Antibody variants against a PemK/MazF family toxin

The target is a bacterial type II toxin-antitoxin system PemK/MazF family toxin, with the sequence: MRRGEVWWAELPQPAGRRPVVLLSRDAAYKVRTSVTVGLITRTMRAIPVEAPLSTKDGMSQQCVANLDDILTIPKTRLVERITTLSSQKMSAIGKAIFFALDLKP

The starting antibody Fv, numbered sequentially along each chain, is: VH: EVQLVQSGAEVKKPGSSVKVSCKASGGNFRDSSISWVRQAPGQGLEWMGAIFIFFNETNYAQKFQGRVTITADESTSTAYMELSSLRSEDTAVYYCARVDFDGELETYWGQGTLVTVSS VL: NFMLTQPHSVSESPGKTVTISCTRSSGDIGKSLVQWYQQRPGSAPTTVIYENSPRASGVPDRFSGSIDSSSNSASLTISGLKTEDEADYYCQSYDVDTKSQIFGGGTKLTVL

Predicted complex (target, then binder):
């Protein structure tokens, strides 16, 4: 597990099985029981909290990482890796996190 | 109530520059985008570029890359569009358009600014 | 960038229904959300529909927006046409790959 990987996660109902992007720093996956993830959804609103993903990124269809939906989950909830995102996509996700959490200089 | 008020009409000579202002009121200016869209006489709407104010990040249409500069001043809630090296083909009404990301995502339009480029 | 193609003009009688199409040239119409703007002669555009189907504030419910994946198009439908609906109508979408707004060429609606 590394930052920028996309996994199937089994979340408590009603969310259920959802794709998530791993957001924790790489070291966390070795030492922590829980890690931070962003939910991936099919609804695209084209607003700054969203980072678009497509089949070019290794997703089965067009979707978005929605950084209004940041969760901390047990690593045991991560069941299957889907893909690994590029550094360019992870930069876009980082910008979306900054907007979603009102992080500015 | 979101409102956008643009600066007045301008007459310019070829080769000069024009800077149009767009003062926003209502909503959170920082958490919005401002686009600039022009319309030549009898023609359709043409997107020139936008600024995402939170990041101070601009994107320009390829056609205008190198001639257009879009800026924003948070202290006055004002966006600016500057177009350089003017030609007669740049005669148009220039609109600013705003989306407030903290509100409903409908676009709000300024009243337009006529820029006439003639010798 | 992709293109959005609209009919140049449409016309219909008061009280009838008209549909204005907006066809995307490449990539899926559902890839980005579609806005619709109304522009009366000499006036700035105003938003009618945003995000494919919600109506902007103050827009009557006789205006509706829809997406059709099979024709790769968006549509603006105006029922119960009134003479005040006579205007130019533009669709607009977003090209995520180039971070650009794309406008359709516009459609002149005449109410006869």
């Amino acid at each position: 597990m590394r930052r920028g990987e996309v996994w199937w996660a089994e979340l408590p109902q009603p969310a259920g099985r959802r794709p998530v992007v791993l957001l924790s720093r790489d070291a966390a996956y070795k030492v922590r029981t829980s890690v931070t993830v962003g939910l991936i959804t099919r609804t695209m609103r084209a607003i700054p909290v969203e980072a678009p993903l497509s089949t070019k990124d290794g997703m089965s269809q067009q979707c978005v990482a929605n950084l209004d939906d940041i969760l901390t989950i047990p690593k045991t909830r991560l069941v299957e890796r889907i893909t690994t995102l590029s550094s360019q996509k992870m930069s876009a996700i980082g910008k979306a996190i900054f907007f979603a959490l009102d992080l500015k200089p | 109530e979101v409102q956008l008020v643009q600066s007045g009409a301008e007459v310019k000579k070829p080769g000069s520059s024009v800077k149009v202002s767009c003062k926003a009121s209502g909503g959170n200016f920082r958490d919005s985008s401002i686009s600039w869209v022009r319309q030549a006489p009898g023609q359709g709407l043409e997107w020139m570029g936008a600024i995402f104010i939170f990041f101070n990040e601009t994107n320009y249409a390829q056609k205008f890359q190198g001639r257009v500069t879009i800026t924003a001043d948070e202290s006055t809630s004002t966006a600016y569009m500057e177009l350089s090296s003017l030609r007669s083909e740049d005669t148009a009404v220039y609109y600013c358009a705003r989306v407030d990301f903290d509100g409903e995502l409908e676009t709000y339009w300024g009243q337009g600014t006529l820029v006439t480029v003639s010798s | 960038n992709f293109m959005l193609t609209q009919p140049h003009s449409v016309s219909e009688s008061p009280g009838k229904t008209v549909t204005i199409s907006c066809t995307r040239s490449s990539g899926d119409i559902g890839k980005s959300l579609v806005q619709w703007y109304q522009q009366r002669p000499g006036s700035a555009p105003t938003t009618v529909i945003y995000e494919n189907s919600p109506r902007a504030s103050g827009v009557p419910d006789r205006f509706s927006g829809s997406i059709d994946s099979s024709s790769n198009s968006a549509s603006l439908t105006i029922s119960g046409l009134k003479t005040e609906d006579e205007a130019d109508y533009y669709c607009q979408s977003y090209d995520v790959d180039t971070k650009s707004q794309i406008f359709g060429g516009g459609t002149k609606l005449t109410v006869l």

All structures and binding outcomes described here are computed predictions, not measurements.

The first mutant carries heavy D31I, at a CDR-H1 aspartate that rests against toxin F99. It ranks lower than the starting design, which remains the reference, the best design so far and the basis for the next mutant. No reliable pose is obtained, so the contacts cannot explain the loss.

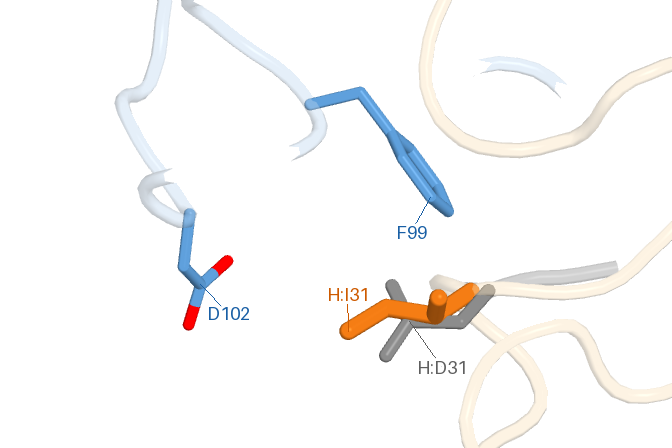
Heavy D31I near toxin F99 and D102, with the old side chain in gray, the new one in orange and toxin residues in blue. Only one of the repeated predictions is pictured each time, with dashes for its possible hydrogen bonds; the text goes by what most predictions agree on, which may be fewer bonds.

Heavy F54Q and light K31L are introduced together. The CDR-H2 phenylalanine lies against toxin F98 and F99, while the CDR-L1 lysine touches toxin Q62 and hydrogen bonds to it through its own backbone. Predicted affinity decreases sharply, and neither mutation is kept. The modelled complex is too uncertain to interpret, and the loss cannot be divided between the two.

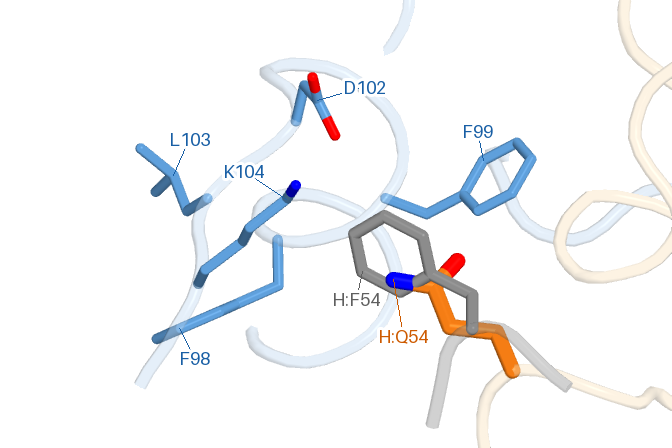
Heavy F54Q with toxin F98, F99, D102, L103 and K104.

Light K31Y places a tyrosine at the same CDR-L1 site beside toxin Q62. This mutant is expected to be a stronger binder and becomes the reference. The tyrosine contacts toxin M44, Q62 and C63 and hydrogen bonds to the C63 backbone. The main chains of light Y31 and L33 now both bond to that of toxin M44, and light L33 also reaches toxin T43. The broad ring probably helps seat CDR-L1 against these loops.

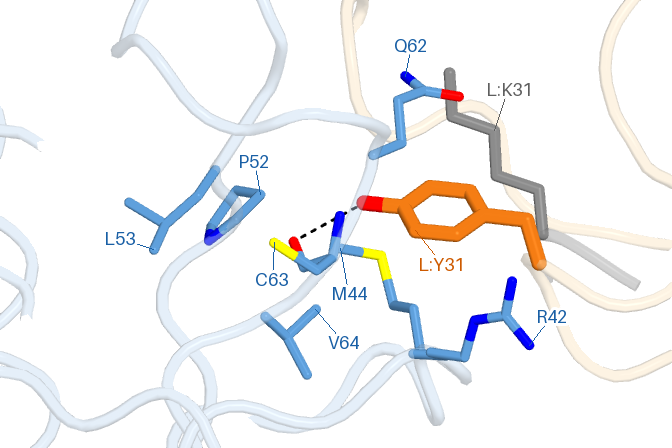
Light K31Y among toxin M44, Q62, C63 and their neighbours, with the old antibody superimposed on the new pose.

The next mutant combines heavy L105Y, at a CDR-H3 leucine touching toxin I47, with light L33M, at a CDR-L1 leucine lying along toxin T43, M44 and R45. Predicted affinity is essentially unchanged, and the reference stands. The tyrosine and light E51 gain packing against toxin R45, whereas the methionine keeps the main-chain bond to toxin M44 but no longer packs against it. Gains and losses may cancel.

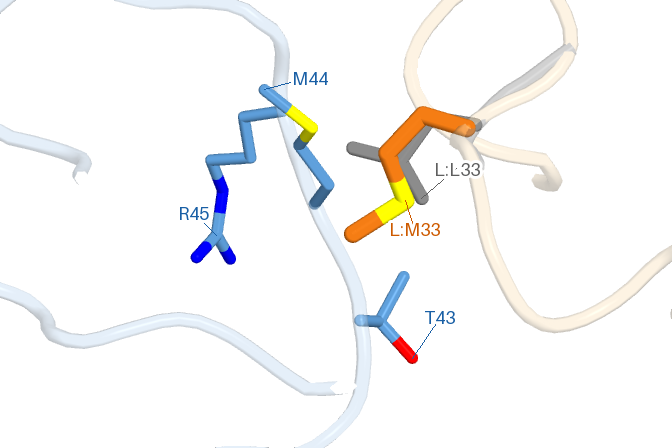
Light L33M beside toxin T43, M44 and R45.

Heavy F101I replaces a CDR-H3 ring that contacts toxin I47, P48 and F99. The mutant scores far below the reference and is set aside. Its pose cannot be placed with confidence, but a plausible reading is that a shorter, branched side chain cannot span the same surface, despite being hydrophobic.

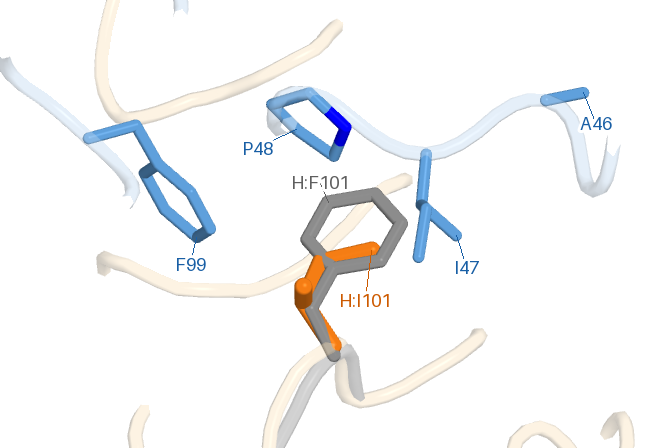
Heavy F101I with toxin A46, I47, P48 and F99.

Heavy F101S exchanges that ring, which links toxin I47 and P48 to F99, for a small polar group. It ranks lower and is not retained. Serine keeps only the contact with toxin F99, and although heavy L105 now reaches toxin R45, this apparently does not make up for the missing hydrophobic packing.

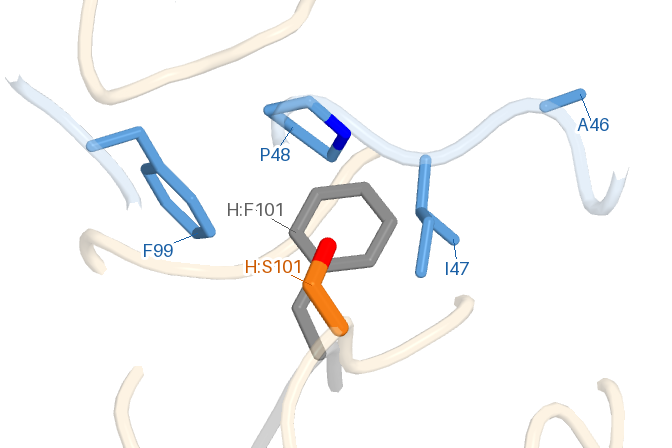
Heavy F101S with toxin A46, I47, P48 and F99.

Light L33A shortens the leucine that lies along toxin T43, M44 and R45 and shares a main-chain hydrogen bond with M44. Predicted affinity increases, and the mutation is carried forward. Alanine preserves that bond and the contact with toxin R45, against which heavy L105 and light E51 now also settle, while heavy F54 loses toxin F98. The position seems to contribute chiefly through its backbone, and a smaller side chain may let its neighbours approach more closely.

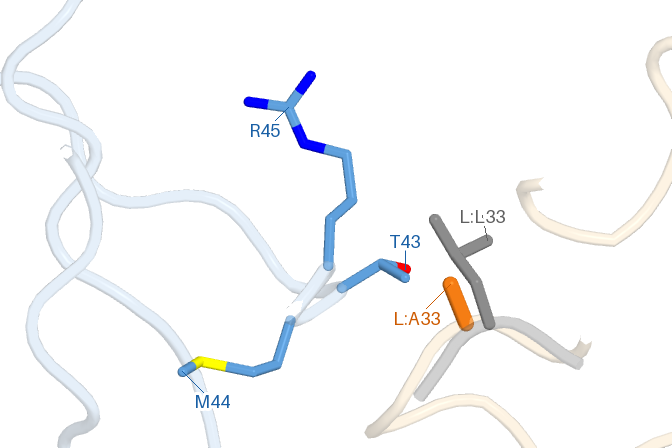
Light L33A beside toxin T43, M44 and R45.

In light Y31L, leucine replaces the tyrosine that touches toxin Q62 and C63 and hydrogen bonds to the backbones of toxin M44 and C63. The result is expected to be a weaker binder, so tyrosine stays. Leucine maintains the M44 bond and the Q62 contact but loses all interaction with toxin C63, suggesting that the reach of an aromatic ring matters here.

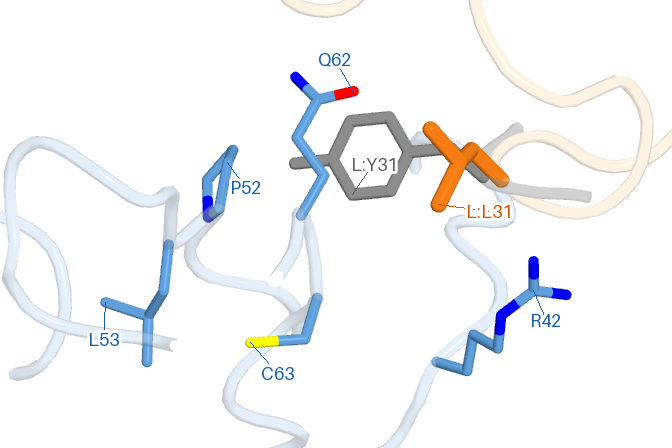
Light Y31L with toxin R42, P52, L53, Q62 and C63.

Heavy F101W enlarges the ring resting on toxin I47, P48 and F99. This mutant scores below the reference and is dropped. Tryptophan retains those partners and heavy F52 gains toxin F99, but the backbone bonds from light G30 to toxin T43 and from light Y31 to toxin M44 disappear. Heavy L105 also leaves toxin R45, and heavy D31 approaches the like charge of toxin D102. The extra bulk probably shifts the antibody enough to disturb CDR-L1.

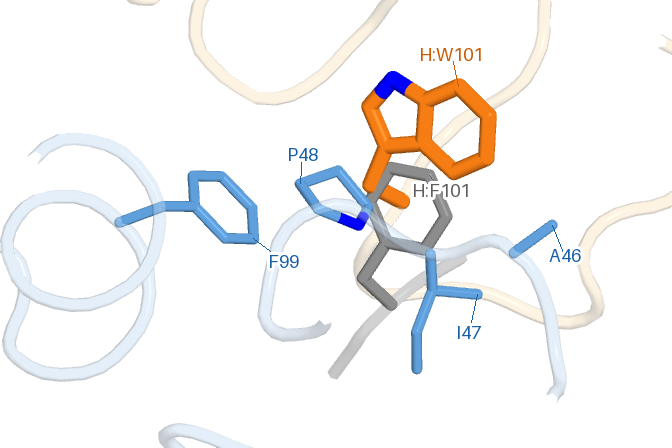
Heavy F101W with toxin A46, I47, P48 and F99.

Heavy D31F, at the aspartate touching toxin F99, is paired with light Y31T, at the tyrosine engaging toxin M44, Q62 and C63. The pair ranks much lower, leaving the reference in place. The new phenylalanine contacts toxin F99 and D102, and heavy F54 regains toxin F98, but threonine misses toxin C63 and light G30 loses its bond to toxin T43. The loss at C63 echoes light Y31L, though either mutation could contribute.

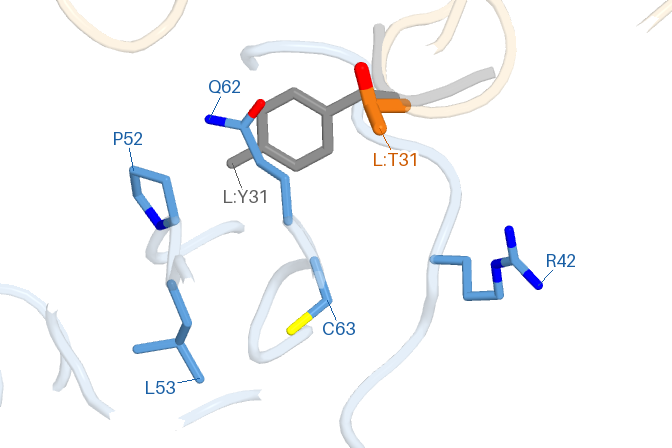
Light Y31T with toxin R42, P52, L53, Q62 and C63.

Heavy R30Y and heavy F54G alter a CDR-H1 arginine salt-bridged to toxin D102 and the CDR-H2 ring on toxin F99. There is a large decrease in predicted affinity, and both are discarded. Neither new residue holds a lasting contact with the toxin, although heavy F55 picks up toxin P48. The lost charge pair, the lost ring and the flexibility of glycine are all possible causes.

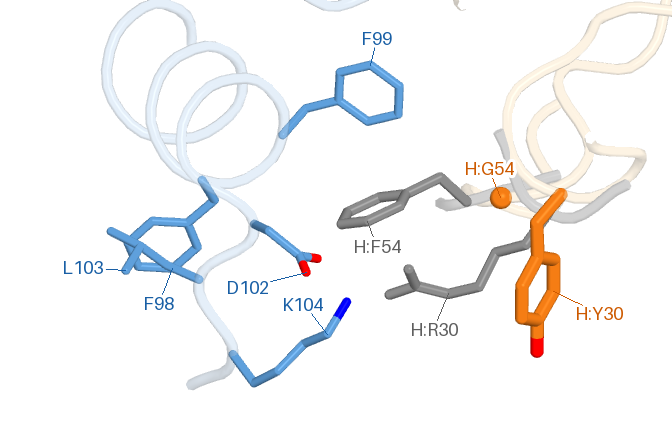
Heavy F54G and heavy R30Y with toxin F98, F99, D102, L103 and K104.

Heavy F52L changes a CDR-H2 phenylalanine that sits against toxin P48. The mutant ranks about level with the reference, which is retained. Leucine meets the same proline, so an aliphatic side chain appears to be sufficient for this contact.

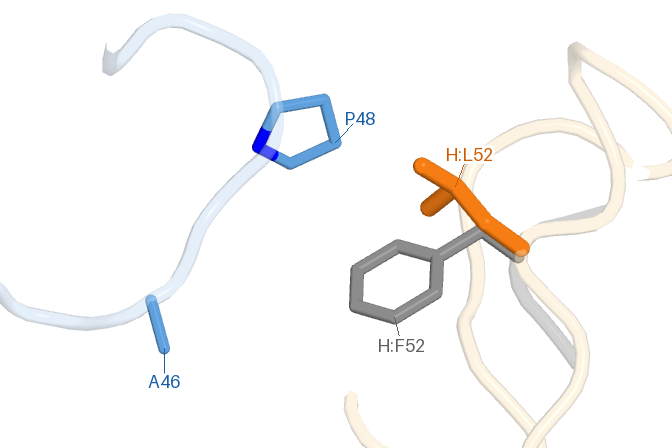
Heavy F52L beside toxin A46 and P48.

Light S32V affects a CDR-L1 serine that only grazes toxin T43 and M44. It scores above the reference and takes its place. Valine packs against toxin M44, as light Y31 now does again, and heavy F54 recovers toxin F98, while light A33 gives up toxin R45. A compact nonpolar group probably complements the methionine better than a hydroxyl does.

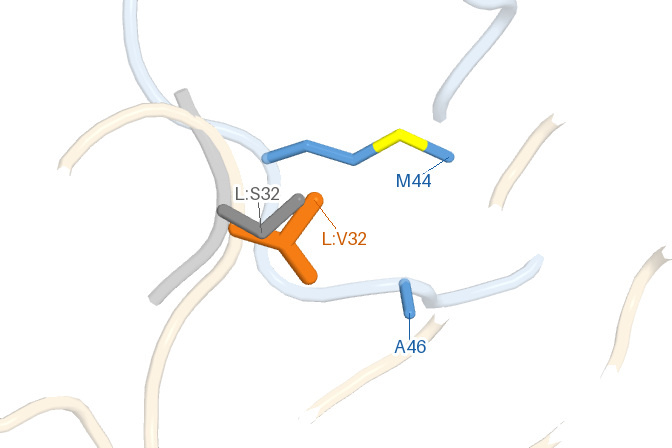
Light S32V beside toxin M44 and A46.

Heavy F101G removes the side chain spanning toxin I47, P48 and F99 altogether. This mutant is expected to be a much weaker binder and is not taken forward. Glycine makes only glancing contact with toxin P48 and F99, presumably leaving a gap where the ring covered hydrophobic surface.

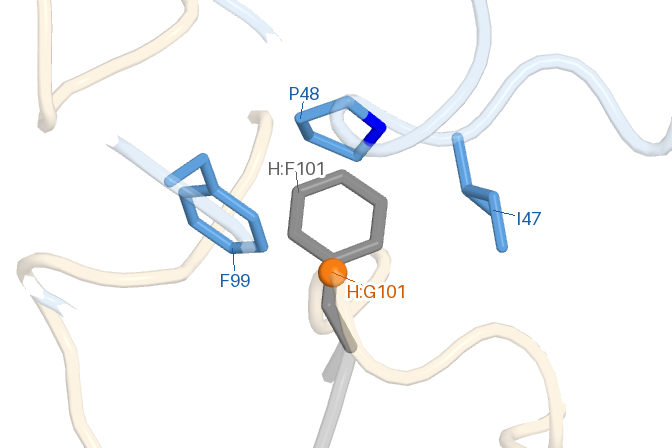
Heavy F101G with toxin I47, P48 and F99.

Light V32Q substitutes a longer, polar side chain for the valine on toxin M44. Predicted affinity decreases greatly, and valine is kept. Glutamine still touches the methionine, but the flanking light Y31 and A33 both lose their main-chain bonds to it. The longer side chain seems to prevent the two backbones from pairing.

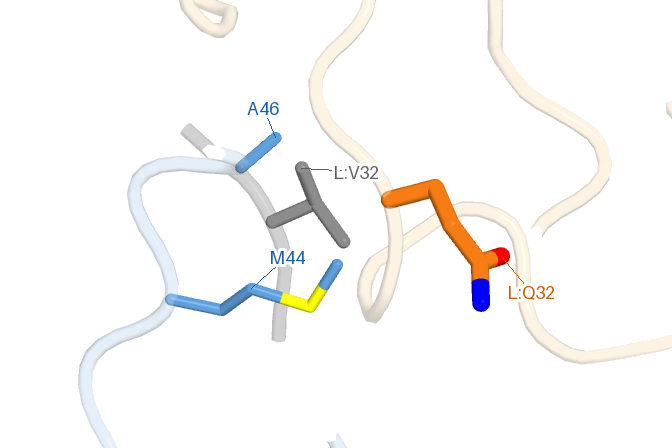
Light V32Q beside toxin M44 and A46.

Heavy F55K and light V96Y change a CDR-H2 ring lying on toxin K95 and F99 and a CDR-L3 valine touching toxin M44 and P52. The double mutant ranks far lower and is rejected. The lysine finds no stable partner, the salt bridge between heavy E57 and toxin K95 breaks, and heavy F54 loses toxin F98. Light Y96 keeps toxin M44 but not P52, while light Y31 trades packing on toxin M44 for contact with toxin Q61. Repulsion near K95 and crowding near M44 are both plausible, but cannot be separated.

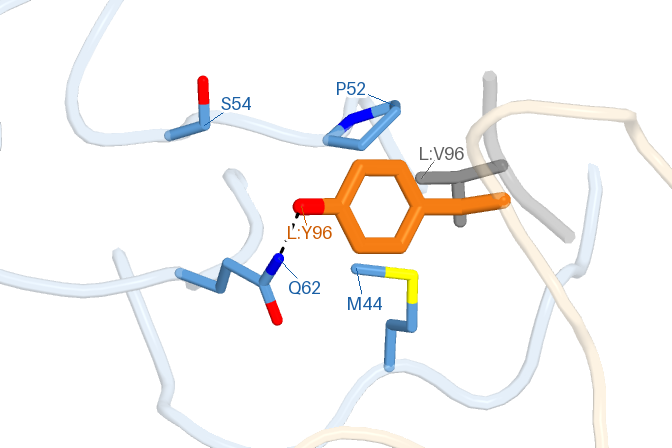
Light V96Y with toxin M44, P52, S54 and Q62.

Heavy D31R reverses the charge of the residue on toxin F99, and is combined with light Y31F, at the tyrosine that contacts toxin M44, Q62 and C63 and bonds to the C63 backbone. The mutant ranks higher and becomes the reference. Arginine packs against toxin F99 and D102, hydrogen bonds to the F99 backbone and forms a salt bridge with D102. Phenylalanine forgoes the bond to toxin C63, keeps the other contacts and adds toxin R42. Better charge pairing is a reasonable explanation, although neither mutation is tested alone.

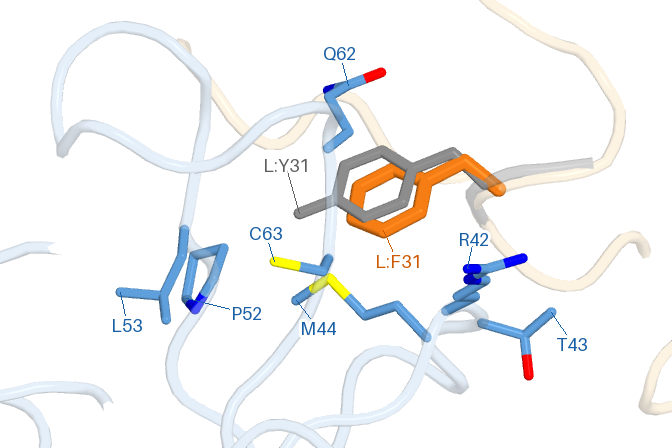
Light Y31F among toxin R42, M44, Q62, C63 and their neighbours.

Light A33S adds a hydroxyl to the alanine whose main chain pairs with toxin M44. Predicted affinity stays about the same, so alanine remains. Serine preserves the pairing and makes a further hydrogen bond to the toxin M44 backbone, which may only repay the cost of removing water from the hydroxyl.

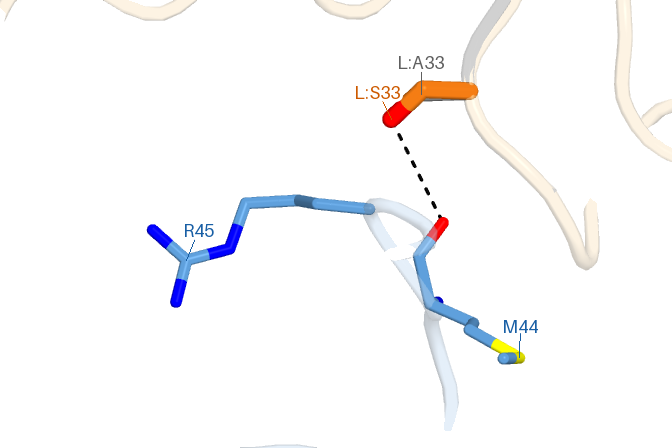
Light A33S beside toxin M44 and R45.

The highest-ranked design differs from the start by heavy D31R and light K31F, S32V and L33A. Its interface is modelled with confidence, and it is expected to be a far stronger binder than the starting antibody.

Its sequence is: VH: EVQLVQSGAEVKKPGSSVKVSCKASGGNFRRSSISWVRQAPGQGLEWMGAIFIFFNETNYAQKFQGRVTITADESTSTAYMELSSLRSEDTAVYYCARVDFDGELETYWGQGTLVTVSS VL: NFMLTQPHSVSESPGKTVTISCTRSSGDIGFVAVQWYQQRPGSAPTTVIYENSPRASGVPDRFSGSIDSSSNSASLTISGLKTEDEADYYCQSYDVDTKSQIFGGGTKLTVL

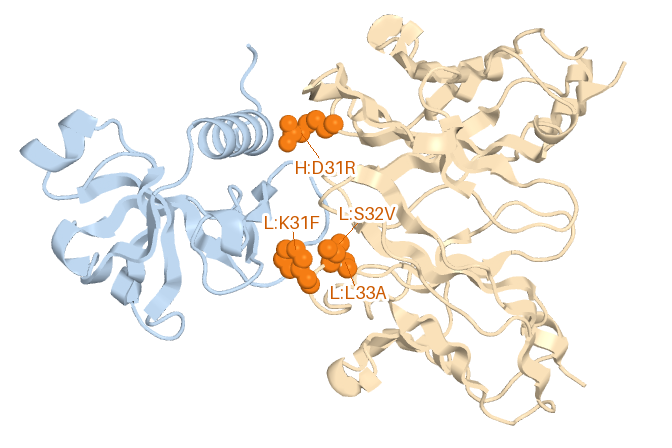
The whole final complex, with the toxin in pale blue, the antibody in pale orange and side chains that differ from the start as orange spheres.

On the heavy chain, the predictions favor hydrophobic cover for toxin I47, P48, F98 and F99, bordered by complementary charges. Heavy F101 is the clearest requirement, since isoleucine, serine, glycine and tryptophan all rank lower. Heavy F54 and F55 are best left aromatic, although the evidence comes only from double mutants, whereas heavy F52 tolerates leucine. Heavy E57 pairs with toxin K95 and heavy R31 with toxin D102, and mutants with a hydrophobic residue at heavy 31 fare poorly.

On the light chain, the predictions favor a CDR-L1 that pairs its backbone with toxin M44. This is best served by an aromatic ring at light 31 that reaches toxin C63, a compact hydrophobic residue such as valine at light 32, and a small alanine or serine at light 33, with light V96 covering toxin M44 and P52 nearby. The changes to avoid are those that remove the rings from toxin F99 or C63, or add bulk that disrupts the backbone pairing at toxin M44.